Scientist: The target is RNA polymerase subunit sigma-24 from Verrucomicrobiota, possibly just one domain of it: MEHAESLFQTHSGSGDALSEDRIFERTWAETLVTGGLDRLAAFYKTEGKEKLFEELRVFLPGSEAPLPSYAALAVRLGTQESTLRSHVTRLRARYREALREEVRHTVQTDGEVDAELRELLRVLTAS

The starting minibinder is: VTRRERRLVRRIAYVIGRHRRDPGRVAQLARSFRRVQGSPAARELLVRQLRPRLTPEQLARVLAQ

Structure prediction before any mutation:
Amino acid sequence: MEHAESLFQTHSGSGDALSEDRIFERTWAETLVTGGLDRLAAFYKTEGKEKLFEELRVFLPGSEAPLPSYAALAVRLGTQESTLRSHVTRLRARYREALREEVRHTVQTDGEVDAELRELLRVLTAS
Amino acid sequence: VTRRERRLVRRIAYVIGRHRRDPGRVAQLARSFRRVQGSPAARELLVRQLRPRLTPEQLARVLAQ
């Protein structure tokens, strides 16, 4: 609610079509990120790994939380750093897959998925 | 319907669908779409894309904005 409403509120009153396009782009991008995270969380829950997901999601793009050190996190979780790095690598790969699947629901054909993903990344990195 | 209009419709239909259970947010999104794009063809395309995502009641609320 906060991010989407803030974007609309910030640009409310503008009649410029380019300005309104950027409002929709940001809202769309944030909605996709949330949808991808929801899809990823559901996957980890079905695997019985919900706690692992919650501990490691800080390593995904868009997290505002400070990044923990791998050493400190490994101690806290009772595991080795090498195991933890493996988990993070797989989490990131599965997030990319989840985002791709979410984007697929926003386009008319499978051929449009890569182009829409590139636009998502552009919007996320330009903010 | 232009390529730009088609893209906007796809994106707003997705966003509205994701927030369909929050009527206040859906109303805001529908109003924002009306400000950005109001062509009859784009509106008809939006209705077609929203129909599988929304109940008839939810869709009627979007169209009332």

Every structure and effect on binding here comes from computation, not experiment.

In the first round, the binder takes R4E and R10Q. Arg4 forms a salt bridge with the target's Asp21, while Arg10 lies against its Thr106 and Val107 and hydrogen-bonds to the Thr106 backbone. Do these substitutions reduce predicted binding?

Colleague: No, it holds. Glu4 loses the salt bridge and Gln10 only grazes the target, so those arginine contacts seem dispensable. The starting design remains the baseline.

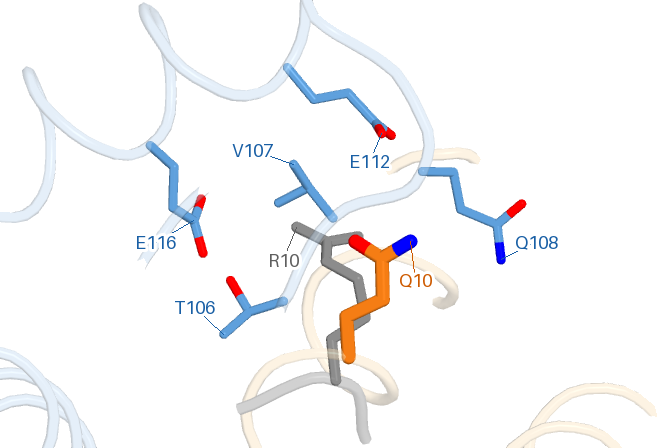
R10Q near the target's Thr106, Val107 and Gln108, with the old side chain gray, the new one orange and target residues blue. Throughout, dashed lines are the polar contacts of just the one model drawn; some don't hold up in repeat predictions, and the text doesn't count them.

Scientist: Ser32, on the binder's second helix, touches the target's Phe8 and Phe24. Would you expect S32L to help engagement?

Colleague: No, predicted engagement seems unaffected. Leucine keeps Phe24 but loses Phe8, so extra hydrophobic bulk alone apparently offers little. The baseline stays.

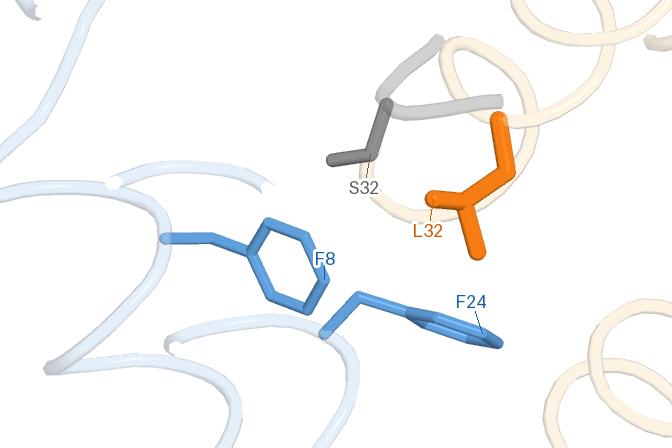
S32L with the target's Phe8 and Phe24.

Scientist: The binder's Val15 rests against the target's Trp28 and Thr31, and its Val36 against Glu20. Is it worse than the baseline after V15A and V36A?

Colleague: Yes, it is predicted to bind far worse, so both valines stay. Ala15 loses Trp28 and only brushes Thr27 and Thr31, while Ala36 still reaches Glu20 and adds Phe24. Lost packing at position 15 is the likelier cause, though the pair isn't separated.

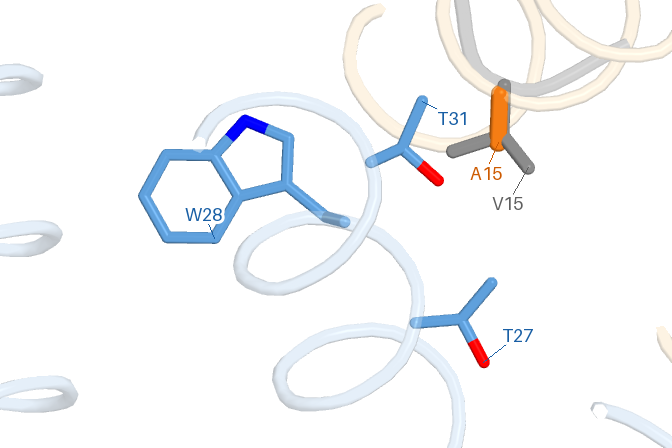
V15A with the target's Thr27, Trp28 and Thr31.

Scientist: Tyr14, on the binder's first helix, nestles against the target's Thr31, Leu32, Glu102 and Thr106, and hydrogen-bonds to Glu102. What is the expected outcome of Y14W?

Colleague: Probably greatly diminished binding, so tyrosine stays. Tryptophan keeps the other neighbours but loses Glu102 entirely. The site appears to want a ring with a hydroxyl placed to reach that carboxylate.

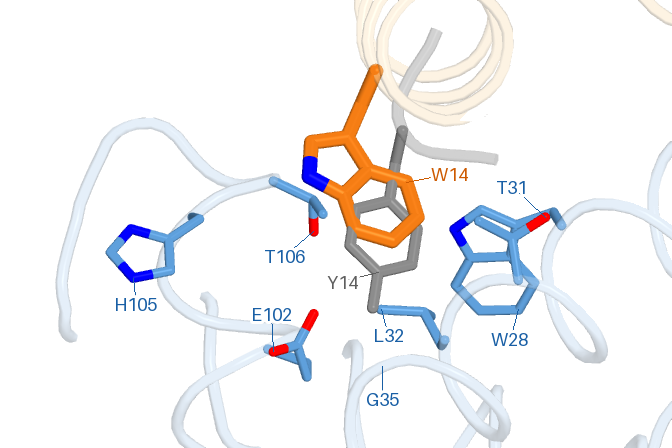
Y14W with the target's Thr31, Leu32, Glu102 and Thr106.

Scientist: Evaluate Y14F with R25L against the baseline. The binder's Tyr14 has that Glu102 bond, and its Arg25 only skims the target's Ala4 and Glu5.

Colleague: It probably underperforms, and neither is kept. Phe14 retains Thr31, Leu32 and Thr106 but has no hydroxyl for Glu102, and Leu25 meets the target's Phe8. The binder's Arg18 also loses its salt bridge to Asp38. The missing hydroxyl is a plausible cause, though it isn't isolated.

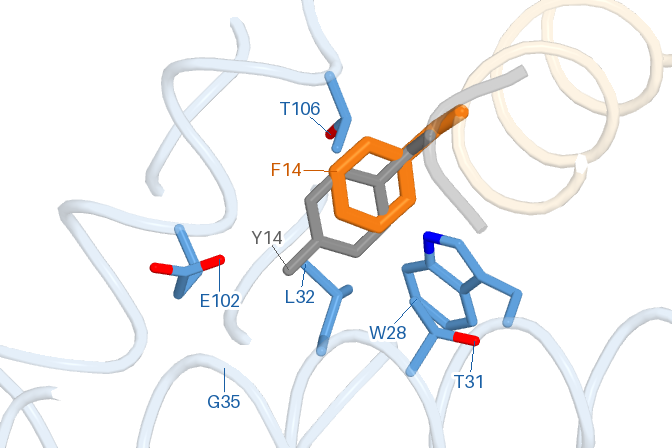
Y14F with the target's Thr31, Leu32, Glu102 and Thr106.

Scientist: If you tried Y14M and V36M, replacing the binder's tyrosine at Glu102 and its valine beside Glu20, what would you anticipate for binding?

Colleague: A large predicted decline, leaving the baseline unchanged. Met14 adds the target's Trp28 and Met36 adds Phe24, but the Glu102 hydrogen bond and the Asp38 salt bridge disappear. Either methionine could contribute, although every Tyr14 replacement so far loses Glu102 and fares worse.

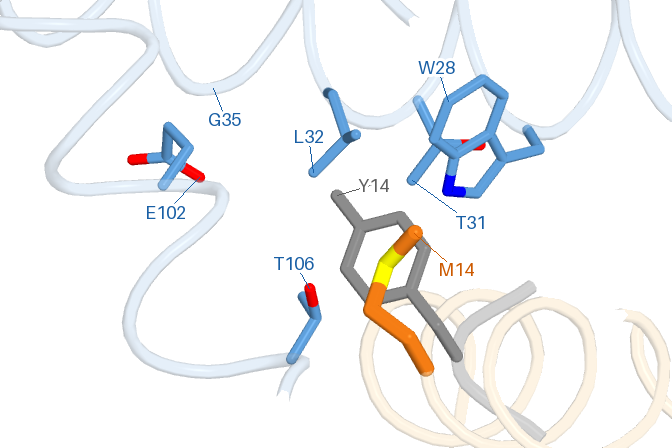
Y14M with the target's Trp28, Thr31, Leu32 and Glu102.

Scientist: The binder's Arg10 contacts the target's Thr106 and Val107, and its Leu29 touches Phe8. Do R10T and L29I reduce predicted binding?

Colleague: No, it holds, and the baseline stays. Thr10 keeps only Thr106, Ile29 just grazes Phe24, and the binder settles somewhat differently. Both positions seem to tolerate lighter contact.

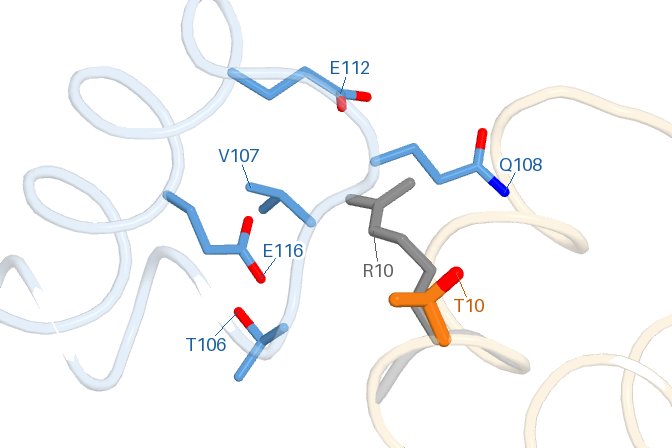
R10T with the target's Thr106, Val107 and Gln108.

Scientist: Would you expect S32Y to help engagement, given that the binder's serine sits by the target's Phe8 and Phe24?

Colleague: Yes, the prediction says it should help, and this becomes the baseline. Tyr32 lies against Phe24, and the binder repositions, with its Arg11 and Val15 also meeting that ring. Its Arg4 and Arg53 lose their bonds to the target. Since leucine gives no gain, tyrosine's flat ring or hydroxyl may be what suits this aromatic patch with acidic neighbours.

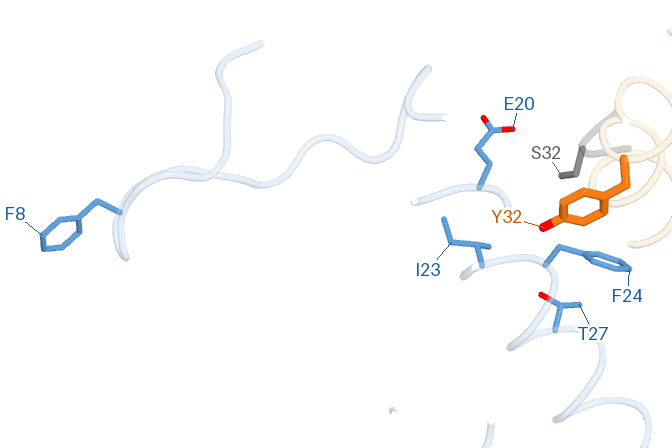
S32Y with the target's Phe8, Glu20 and Phe24.

Scientist: The binder's Arg10 now touches the target's Val107 and Gln108, hydrogen-bonding to Gln108 and the Thr106 backbone. Is it a worse binder after R10Y?

Colleague: No, it is predicted to bind about the same, so the baseline stays. Tyr10 lies along Thr106, Val107 and Gln108 without those bonds. Ring packing may make up for them.

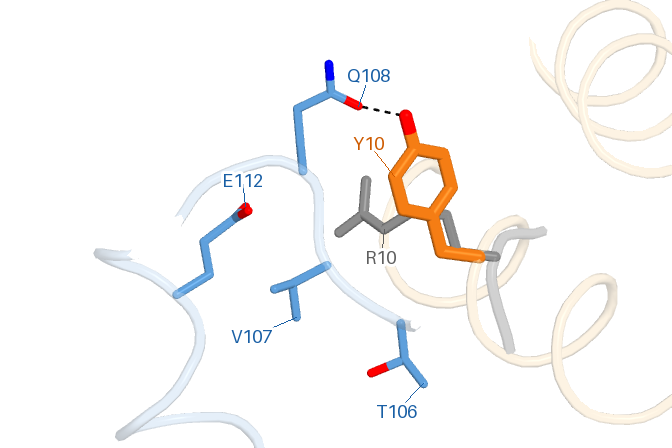
R10Y with the target's Thr106, Val107 and Gln108.

Scientist: The binder's Arg7 only brushes the target's Glu116. Its Arg11 forms a salt bridge with that glutamate and leans on Phe24 and Trp28. What is the expected outcome of R7A with R11F?

Colleague: Probably greatly diminished binding, and neither is kept. The complex is too uncertain to read contacts from. Removing two positive charges near Glu116 could explain the decline, with Arg11 the stronger suspect.

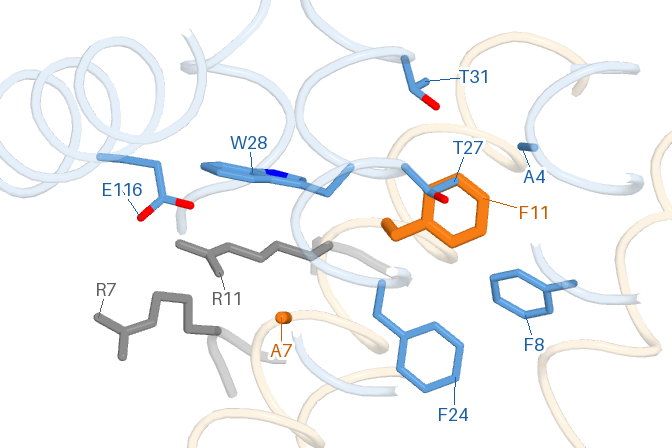
R11F and R7A with the target's Phe24, Trp28 and Glu116.

Scientist: Evaluate R21H with R25Q against the baseline. Arg21, in a binder loop, has no lasting target contact, and Arg25 only grazes the target's Thr27.

Colleague: It probably matches the baseline, which stays. Neither new residue holds on to the target, as suits peripheral positions.

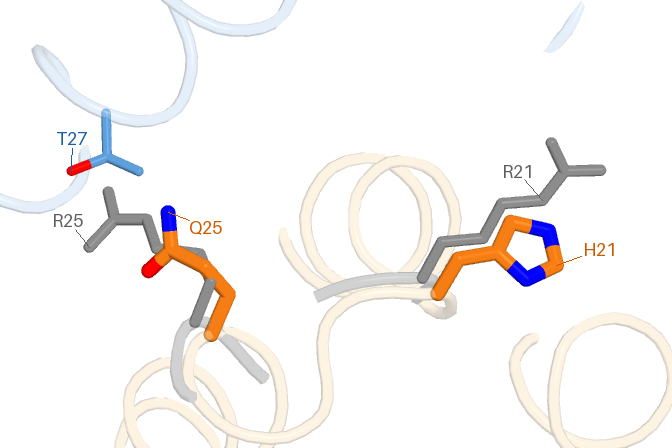
R25Q and R21H with the target's Thr27.

Scientist: If you combined R10Y and R21H, what would you anticipate? The binder's Arg10 still meets the target's Thr106 to Gln108, and its Arg21 has no regular partner.

Colleague: A predicted improvement, and both enter the baseline. Tyr10 rests on Val107 and Gln108, while His21 stays clear. The binder's Arg35 gains a salt bridge to Glu20, and its Arg53 regains a hydrogen bond to the His105 backbone. Neither substitution helped in its earlier round, and their own contacts don't explain why the pair does.

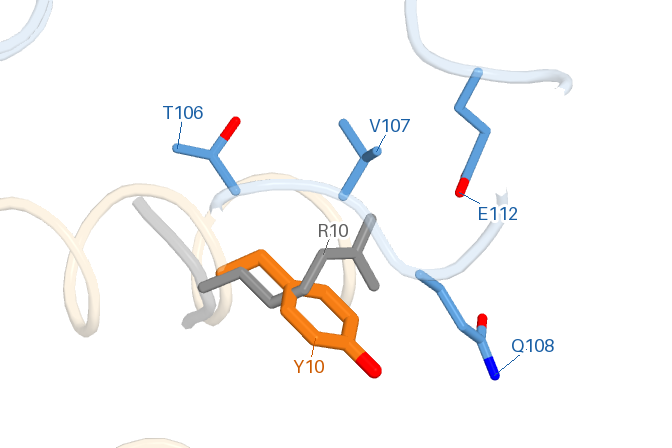
R10Y with the target's Thr106, Val107 and Gln108.

Scientist: The binder's Arg11 pairs with Glu116 beside the target's Phe24 and Trp28. Its Tyr32 now touches Glu20 and Phe24 and hydrogen-bonds to Asp21. Do R11E and Y32F reduce predicted binding?

Colleague: Yes, sharply, so the baseline stands. Glu11 still meets both rings but puts negative charge beside Glu116. Phe32 loses the Asp21 bond and lies against Ile23, Phe24 and Thr27. Charge repulsion and the missing hydroxyl could both contribute.

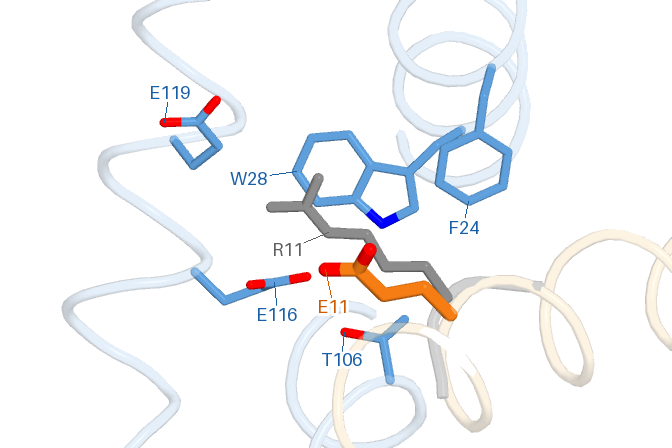
R11E with the target's Phe24, Trp28 and Glu116.

Scientist: Arg53, on the binder's third helix, hydrogen-bonds to the target's His105 backbone, and Arg25 skims Thr27. Would you expect R25Q with R53Y to help engagement?

Colleague: No, it should hinder predicted engagement, and neither is kept. Both new residues lack lasting target contact, and the binder's Arg35 loses its Glu20 salt bridge. R25Q was tolerated earlier, which points toward R53Y, though other designs lose the His105 bond without penalty.

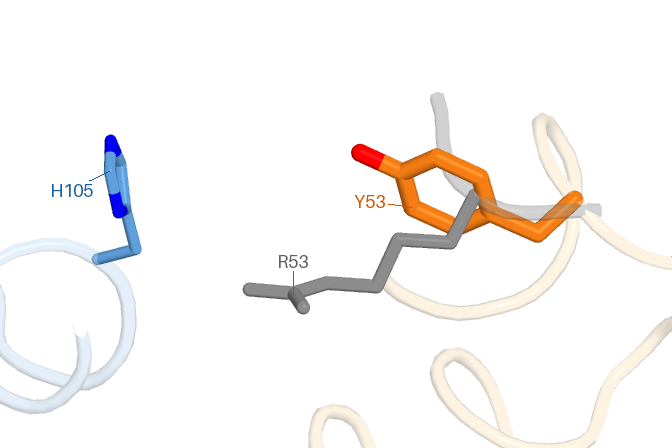
R53Y with the target's His105.

Scientist: Is the binder worse than the baseline after R11E and Y14F? Its Arg11 pairs with the target's Glu116, and its Tyr14 with Glu102.

Colleague: Yes, it is predicted to bind far worse, so both original residues stay. No reliable arrangement of the complex emerges. The likely reason is that both glutamates lose their partners, with one now facing a like charge.

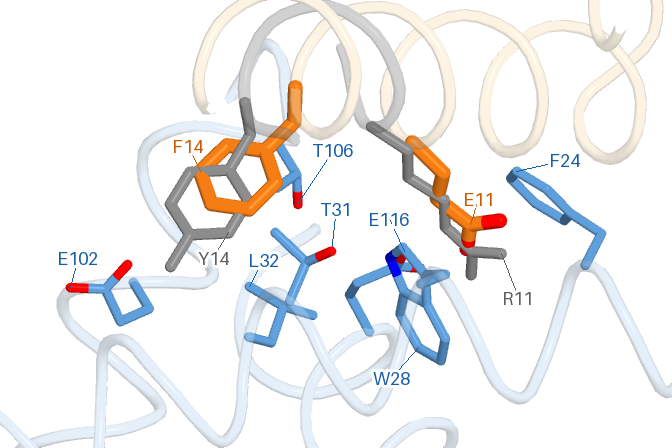
Y14F and R11E with the target's Trp28, Glu102 and Glu116.

Scientist: Gln49, on the binder's third helix, has no persistent target contact. What is the expected outcome of Q49R?

Colleague: Probably diminished binding, so glutamine stays. Arg49 hydrogen-bonds to the target's His105 backbone while the binder's Arg53 lets go. One bond merely replaces another, and the contacts don't explain the decline.

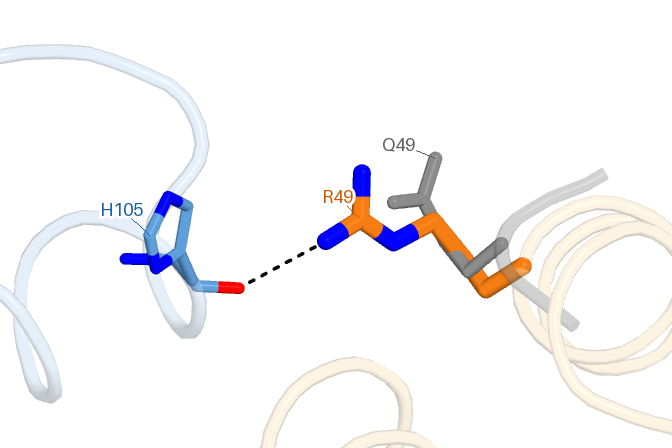
Q49R with the target's His105.

Scientist: Which design comes out best overall?

Colleague: The one carrying R10Y, R21H and S32Y, which is predicted to bind better than the start and has a confidently modelled interface: VTRRERRLVYRIAYVIGRHRHDPGRVAQLARYFRRVQGSPAARELLVRQLRPRLTPEQLARVLAQ

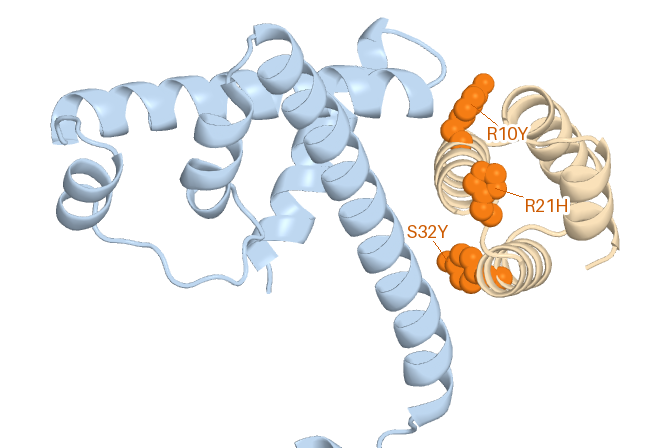
The whole final complex, with the target pale blue, the binder pale orange and side chains that differ from the start as orange spheres.

Scientist: What does this target want from a binder?

Colleague: The predictions favor nonpolar packing around the target's Phe24, Trp28 and Thr31, with partners for the nearby acidic residues. The binder's first helix carries most of that. Position 14 wants tyrosine, whose hydroxyl reaches Glu102. Position 11 seems to want arginine, lying over the aromatic rings and pairing with Glu116, and position 15 a hydrophobic side chain such as valine. On the second helix, tyrosine at 32 covers Phe24 and can bond to Asp21.

The binder's Arg18, Arg35 and Arg53 add modelled polar contacts with Asp38, Glu20 and the His105 backbone, though none is changed alone. Positions 4, 10, 21 and 25 look more tolerant, with Tyr10 and His21 favored together.

The predictions argue against replacing Tyr14 or putting arginine at 49. From paired substitutions, they also caution against removing or reversing the charge at 11, shrinking Val15, and replacing Arg53 with tyrosine.